Q: What is the target?

A: It is the YcgL domain-containing protein NCTC12872_00483 from Gammaproteobacteria, possibly just one domain of it. The binder is a nanobody.

Q: These are the starting sequences, each numbered sequentially rather than by an antibody scheme.

Target: MICAIYRSSKKEGMYLYIEKKEDFSSLPEELLNSFGKPQFAMLFNLKGEKQLRIASNDEVLNTIKQQGFYLQVPPLPENLLNSLK

Nanobody: QVQLVESGGGLVQAGGSLRLSCAASGSISSNATMGWYRQAPGKQRELVAAIYQGRYTFYADSVKGRFTISRDNAKNTVYLQMNSLKPGDTAVYYCNLRQREYDRLYSYWGQGTQVTVSS

Structure prediction before any mutation:
């Protein structure tokens, strides 16, 4: 599967992965409103040799198959928690 | 096929609290979107809160800070904790589940549970 990746115009570091470029019909209207105007970033082959850093390609592929999109939210500041030893 | 059963509605005084539950049964994907909508008389159904990908929460502005959505993935149950209730929260609350089955997006609804907030 080749997915289309979009950057959020409203929320820095938030990305949206969908199966077909410009087809946002799988998103609830309130989620799309919160995401803002999608800014196209790239196409990505989830079955290729390149791997995403944020999640496994299979996790993203299965999520798109199960709900029609994958939402990448910026990482939590968990590094602070790990440094509190 | 998916069935949704809501519970926990009722009559409560303004400032009070209620906890809604929605148990989902049937063929449910782990990434299904679950949420709560509400409909007051003469108004359109509106999103109250949702959980995406089993973990990302979204809230309507009118309920932020007062309502909390949570999900027990093992039981396929979603909860809505409603605190500091106002008369404007009076509505029928519907549980919703959205998932892709084959190549179609399906939306399933519960029958609704009445929440009435008296002043």
């Amino acid at each position: 599967m080749i997915c289309a990746i979009y950057r959020s115009s409203k929320k820095e570091g938030m990305y949206l992965y969908i199966e077909k470029k410009e087809d946002f019909s799988s998103l609830p209207e309130e989620l799309l409103n919160s995401f803002g105007k999608p800014q196209f970033a790239m196409l990505f082959n989830l079955k290729g040799e390149k791997q995403l850093r944020i999640a496994s390609n299979d996790e993203v592929l299965n999520t798109i198959k199960q709900q029609g999109f994958y939402l990448q939210v910026p990482p939590l500041p968990e590094n602070l928690l790990n440094s509190l030893k | 096929q998916v069935q949704l059963v809501e519970s926990g509605g009722g009559l409560v005084q303004a400032g009070g609290s209620l906890r809604l539950s929605c148990a989902a049964s049937g063929s449910i994907s782990s990434n299904a979107t679950m949420g709560w909508y509400r409909q007051a008389p003469g108004k359109q159904r509106e999103l109250v809160a949702a959980i995406y990908q089993g973990r990302y929460t979204f809230y309507a502005d009118s309920v932020k800070g007062r309502f909390t959505i949570s999900r027990d993935n093992a039981k396929n149950t979603v909860y809505l904790q409603m605190n500091s209730l106002k008369p404007g929260d009076t509505a029928v609350y519907y549980c919703n589940l959205r998932q892709r089955e084959y190549d179609r997006l399906y939306s399933y609804w519960g029958q609704g549970t009445q929440v009435t907030v008296s002043s």

Where is the site?

A: It spans the target's helical residues E30, L31, S34 and T63 to Q67, strand residues Y70 and L71, and nearby loops. All structures and binding outcomes here are computed, not measured.

Q: What do the nanobody substitutions Y52->F and R100->K do to binding?

A: Predicted binding increases, and both are kept. In CDR2, F52 trades the target's P28 for F69 and L71 while keeping L31, a greasy patch that plausibly suits a ring without a hydroxyl. In CDR3, K100 loses a hydrogen bond to the target's I64 but keeps the salt bridge with E19. Neither substitution can be credited alone.

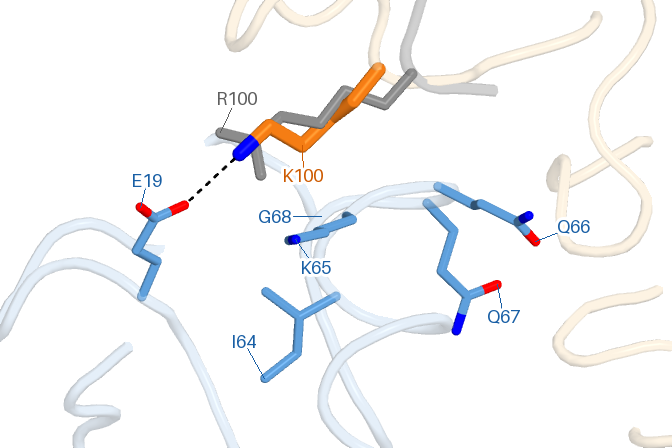
R100->K beside target E19 and I64 to G68, with the old side chain gray, the new one orange and target residues blue. Dashes in these pictures mark polar contacts in a single prediction; the text goes by what most predictions agree on, which may be fewer bonds.

Q: Does binding go down with Y56->N and K100->E?

A: Yes, the prediction falls sharply, leaving no reliable pose. CDR2 gives up the ring that lies against target V73, and E100 would bring a negative charge to target E19, probably turning attraction into repulsion.

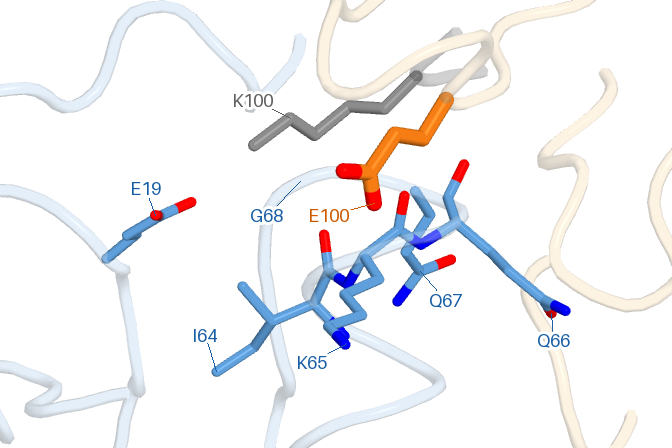
K100->E laid onto the parent's pose, near target E19 and I64 to G68.

Q: Is Q53->N beneficial, detrimental or neutral?

A: Beneficial in the prediction, so it joins the parent sequence. This CDR2 amide still hydrogen-bonds to target Q67 and the backbone of L71, but is shorter and may fit more snugly. The binder's F52 now reaches target V73, and its R55 pairs with target E59.

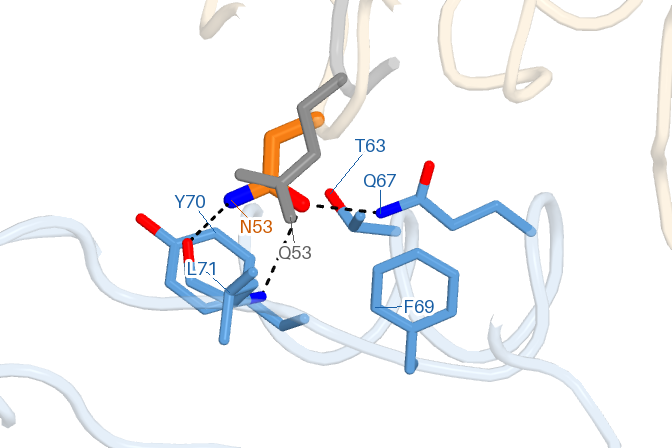
Q53->N among target T63, Q67, Y70 and L71.

Q: Do N53->S and L105->Q weaken or strengthen the grip?

A: They are expected to weaken it greatly, and no convincing pose emerges. Serine may be too short to bridge target Q67 and L71, while glutamine replaces the CDR3 leucine resting on target S26.

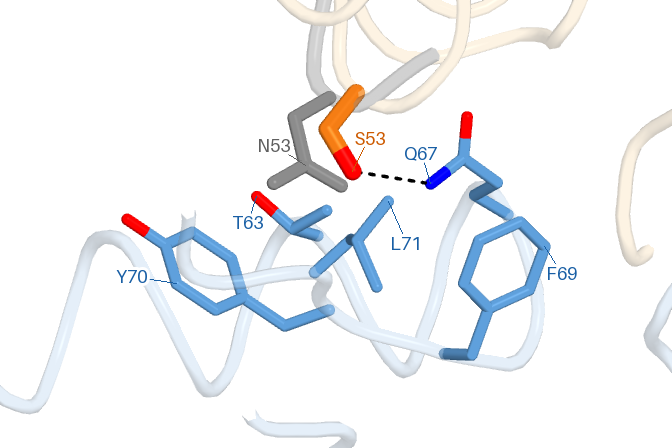
N53->S near target Q67, Y70 and L71.

Q: What is the impact of R98->M with K100->D?

A: Predicted binding decreases steeply, and the pose becomes uncertain. R98, in CDR3, donates hydrogen bonds to the backbone of target S25 and S26, which methionine cannot do. D100 again puts an acid near target E19.

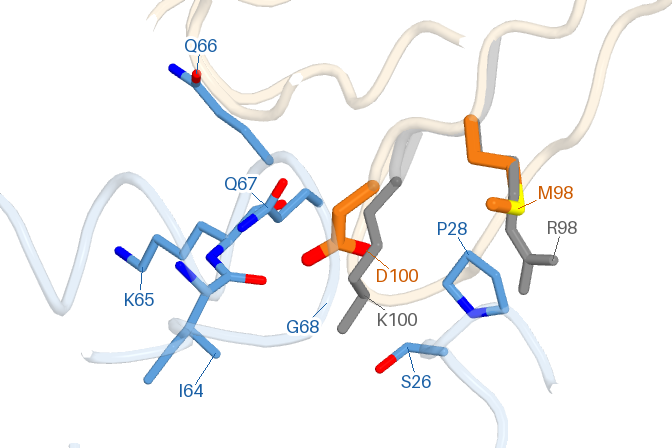
R98->M and K100->D laid onto the parent's pose, with target S26, P28 and I64 to G68.

Q: Does binding drop after N53->I and R98->W?

A: Yes, the modelled drop is large, with no dependable pose. Isoleucine's side chain cannot hydrogen-bond to target Q67 or L71, and rigid tryptophan is unlikely to reproduce arginine's hold on the target's S25 and S26.

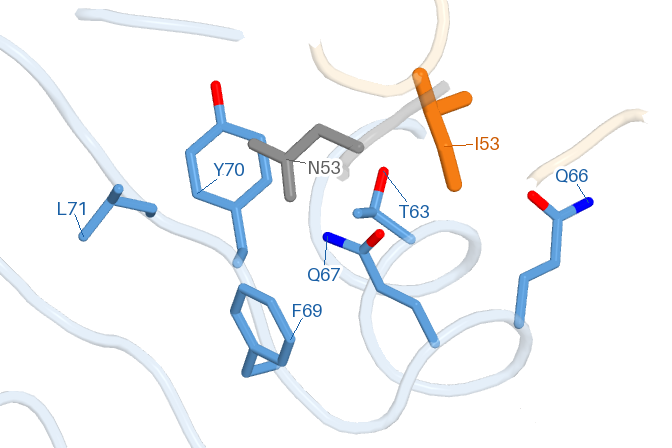
N53->I near target Q67, Y70 and L71.

Q: Which label fits N53->V with R98->Q?

A: Strongly detrimental, by prediction, and again without a trustworthy pose. Valine removes the amide facing target Q67, and glutamine, though polar, lacks arginine's reach and charge. Either could be responsible.

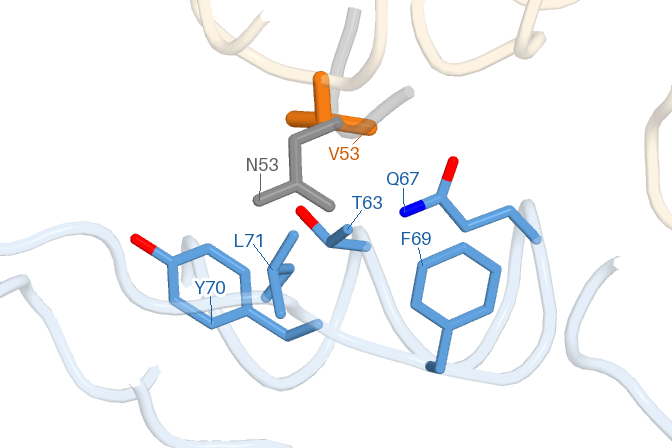
N53->V beside target T63, Q67 and L71.

Q: Is the grip weaker or stronger with N31->Q and F58->L?

A: Much weaker, as computed. In CDR1, Q31 keeps its backbone hydrogen bond to target Q66 but loses the side-chain one. In CDR2, L58 touches only target L31, where phenylalanine also covers E30 and S34, suggesting that a broad ring suits this helix.

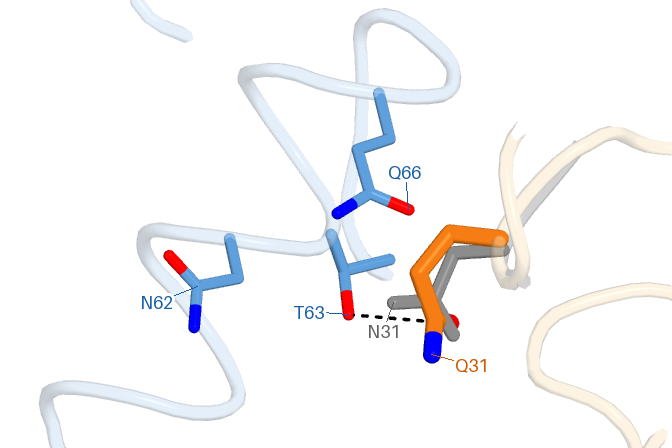
N31->Q beside target N62, T63 and Q66.

Q: How do S29->K and A32->G affect binding?

A: Predicted binding increases, and both CDR1 substitutions enter the parent sequence. K29 rests on target Q66 as serine does, and G32, like alanine, only grazes the target. The binder's N31 moves its side-chain hydrogen bond from target Q66 to T63. The loop may settle differently, but the contacts don't clearly explain the gain.

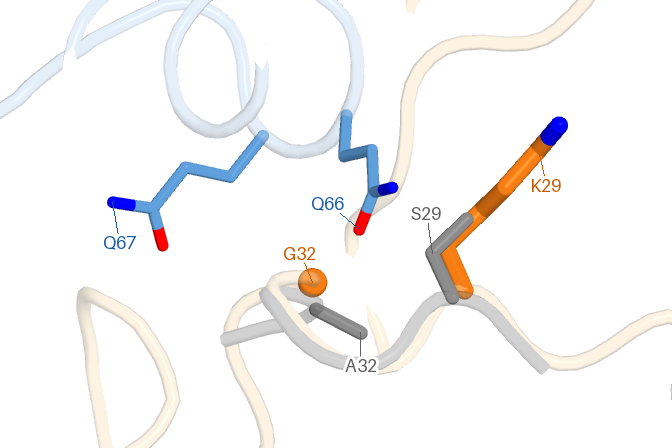
S29->K and A32->G near target Q66 and Q67.

Q: Does binding go down with N53->I and L105->T?

A: Yes, it is predicted to fall a long way. I53 keeps a backbone hydrogen bond to target Q67 but loses the side-chain bonds to Q67 and L71. The smaller T105 slips off target S26. Nonpolar contact seems a poor replacement for the amide.

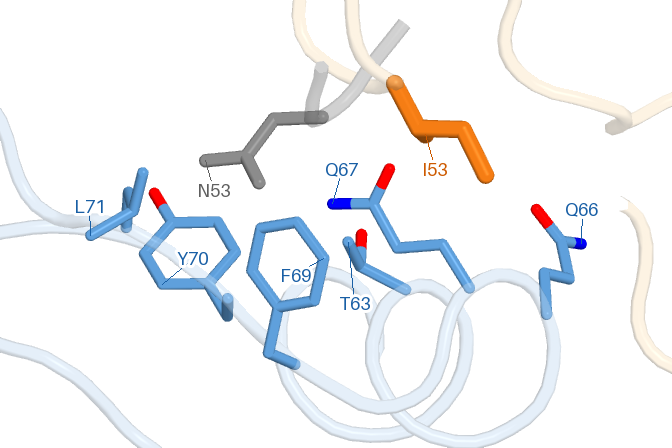
I53 from the N53->I substitution, with target T63, Q66, Q67 and L71.

Q: How would you label F52->M with Q99->H?

A: Markedly detrimental in the model. M52 keeps target L31, F69 and L71 but misses V73, so a flexible chain may fill the patch less well than a ring. Position 99, in CDR3, only brushes target Q66 either way.

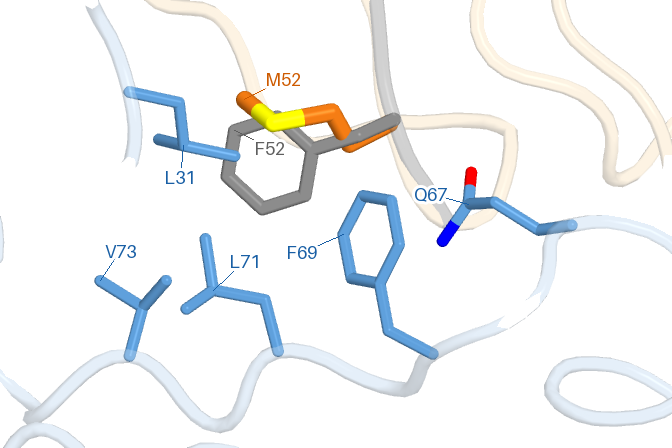
F52->M against target L31, F69, L71 and V73.

Q: Does G32->Y loosen or tighten the grip?

A: It loosens the predicted grip greatly. The tyrosine hardly meets the target, and the binder's neighboring N31 loses its hydrogen bond to target T63 and its packing against Q66. The bulk probably displaces CDR1.

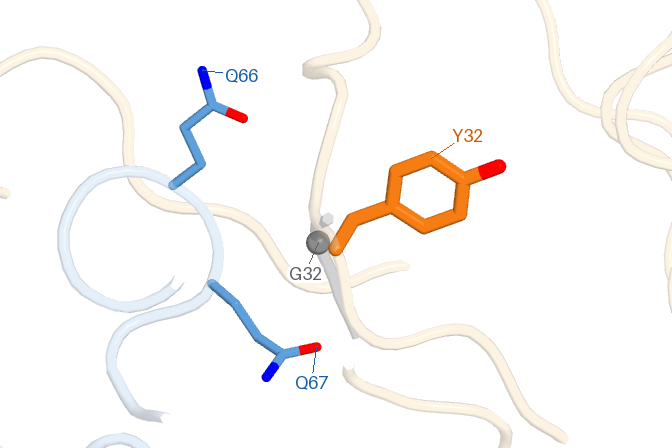
G32->Y near target Q66 and Q67.

Q: What is the effect of T33->V and F52->V?

A: Computed binding decreases sharply, and no pose is credible. V33, in CDR1, lacks the hydroxyl that bonds to target Q67, and V52 is probably too small to span the target's hydrophobic patch.

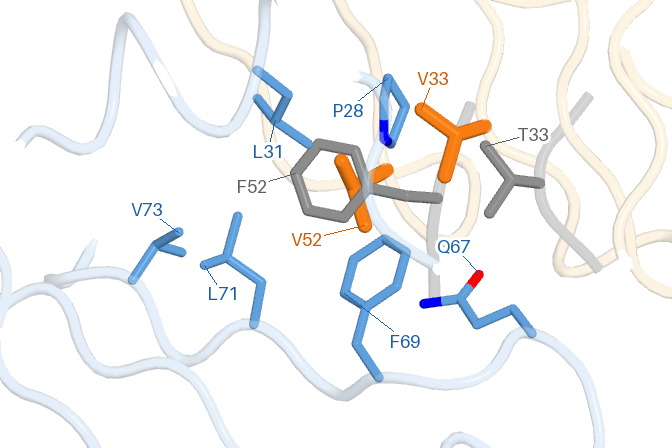
T33->V and F52->V with target L31, Q67, F69, L71 and V73.

Q: Does binding decline with S30->K and F52->W?

A: Yes, heavily, according to the prediction. K30, in CDR1, keeps the backbone hydrogen bond to target Q66. W52 retains phenylalanine's partners and adds a hydrogen bond to the backbone of target L71. These contacts don't account for the loss.

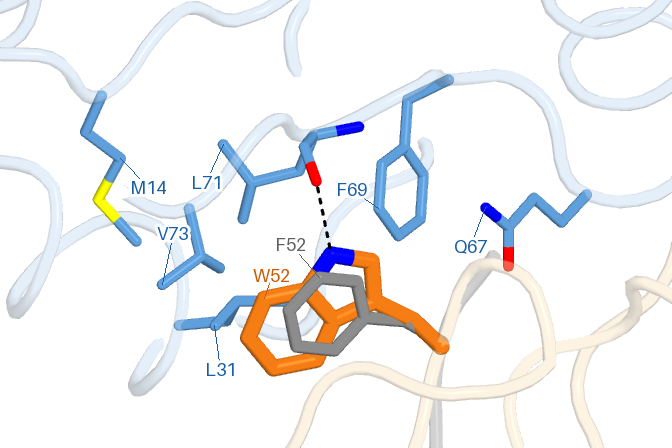
F52->W among target M14, L31, F69, L71 and V73.

Q: Are N31->Y and N53->A beneficial, detrimental or neutral?

A: The pair is predicted to be very detrimental. Y31 reaches target N62 but loses the hydrogen bond to T63, and A53 keeps only its backbone bond to target Q67. The binder's F52 also leaves target L71 and V73, so the asparagines may help position their neighbors.

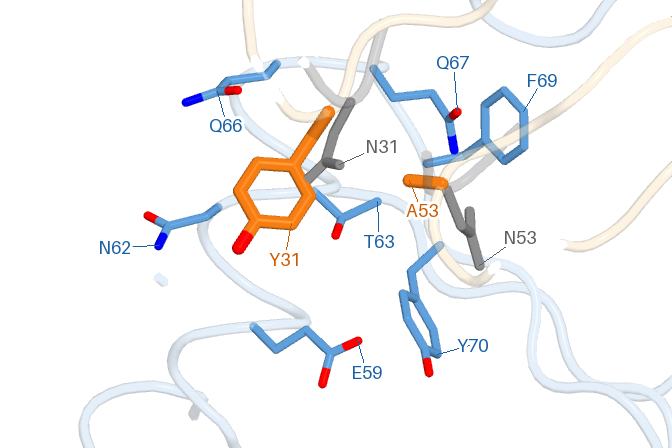
N31->Y and N53->A with target N62, T63, Q66, Q67 and Y70.

Q: Do R55->K and F58->Y weaken or strengthen the grip?

A: Neither: the predicted grip is essentially unchanged, and the parent sequence stays. In CDR2, K55 forms a salt bridge with target E59, where the parent's R55 now has no stable contact. Y58 covers target E30, L31 and S34 just as phenylalanine does.

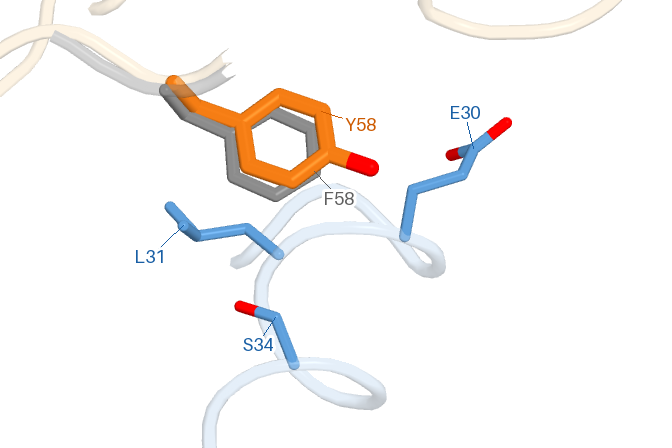
F58->Y against target E30, L31 and S34.

Q: What impact do R98->F and L105->Y have?

A: Expected binding decreases severely, with no reliable pose. Phenylalanine cannot donate arginine's hydrogen bonds to target S25 and S26, and two rings may crowd that loop.

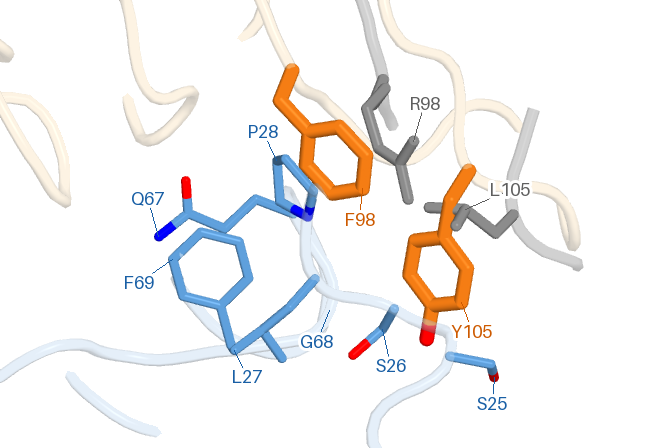
R98->F and L105->Y beside target S25 to P28.

Q: Is binding lower after S30->R and F52->D?

A: Yes, far lower in the prediction, and the pose is unresolved. Position 30 bonds to target Q66 through its backbone, which arginine could preserve. The likelier cause is D52, which would put a charge against target L31, F69 and L71.

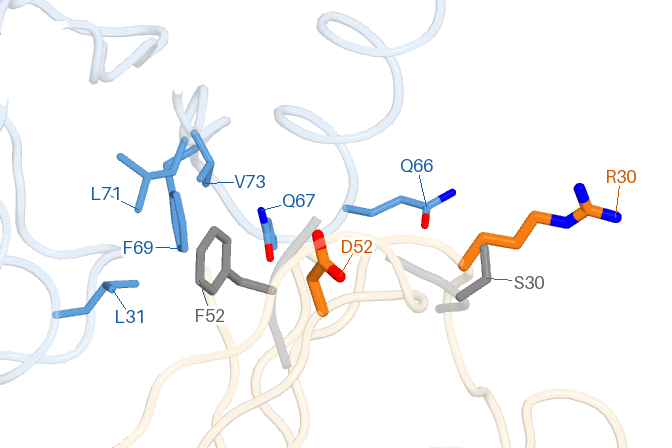
S30->R and F52->D laid onto the parent's pose, with target L31, Q66, F69 and L71.

Q: Which label fits S30->D?

A: Neutral, as predicted, so the parent sequence stays. D30 keeps the backbone hydrogen bond to target Q66, which needs no particular side chain.

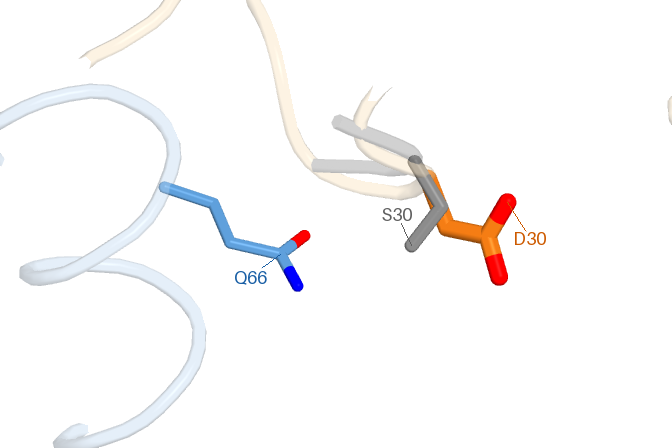
S30->D next to target Q66.

Q: Which design comes out best overall?

A: The mutant carrying S29->K, A32->G, Y52->F, Q53->N and R100->K. Its predicted binding is far better than at the start, though the modelled interface is only moderately confident.

Its sequence is: QVQLVESGGGLVQAGGSLRLSCAASGSIKSNGTMGWYRQAPGKQRELVAAIFNGRYTFYADSVKGRFTISRDNAKNTVYLQMNSLKPGDTAVYYCNLRQKEYDRLYSYWGQGTQVTVSS

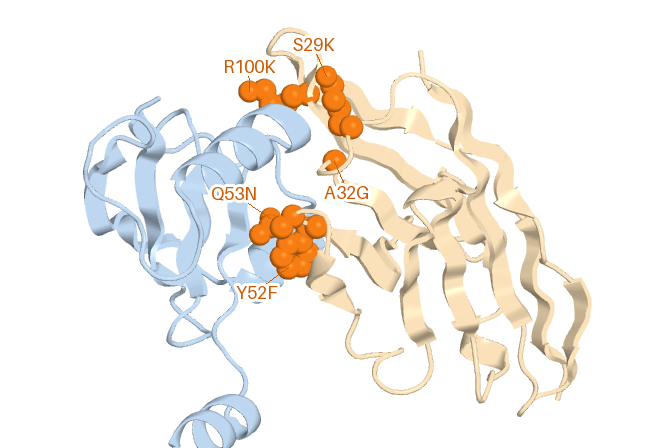
The whole final complex, with the target pale blue, the binder pale orange and side chains that differ from the start as orange spheres.

Q: What does this target want from a binder?

A: The predictions favor phenylalanine at binder position 52, against the target's L31, F69, L71 and V73, and asparagine at 53, bridging target Q67 and L71. They favor K100 facing target E19, R98 bonding to the backbone of target S25 and S26, and L105 resting on that loop. In CDR1, the binder's N31 and T33 supply hydrogen bonds to target T63, Q66 and Q67, and position 32 does best small. Binder position 58 suits an aromatic ring, while 30 tolerates aspartate and 55 lysine.

The predictions disfavor bulk at 32, acids at 52 or 100, losing the amide at 53 and replacing R98. Only the first is shown by a lone substitution; the rest are inferred from paired ones.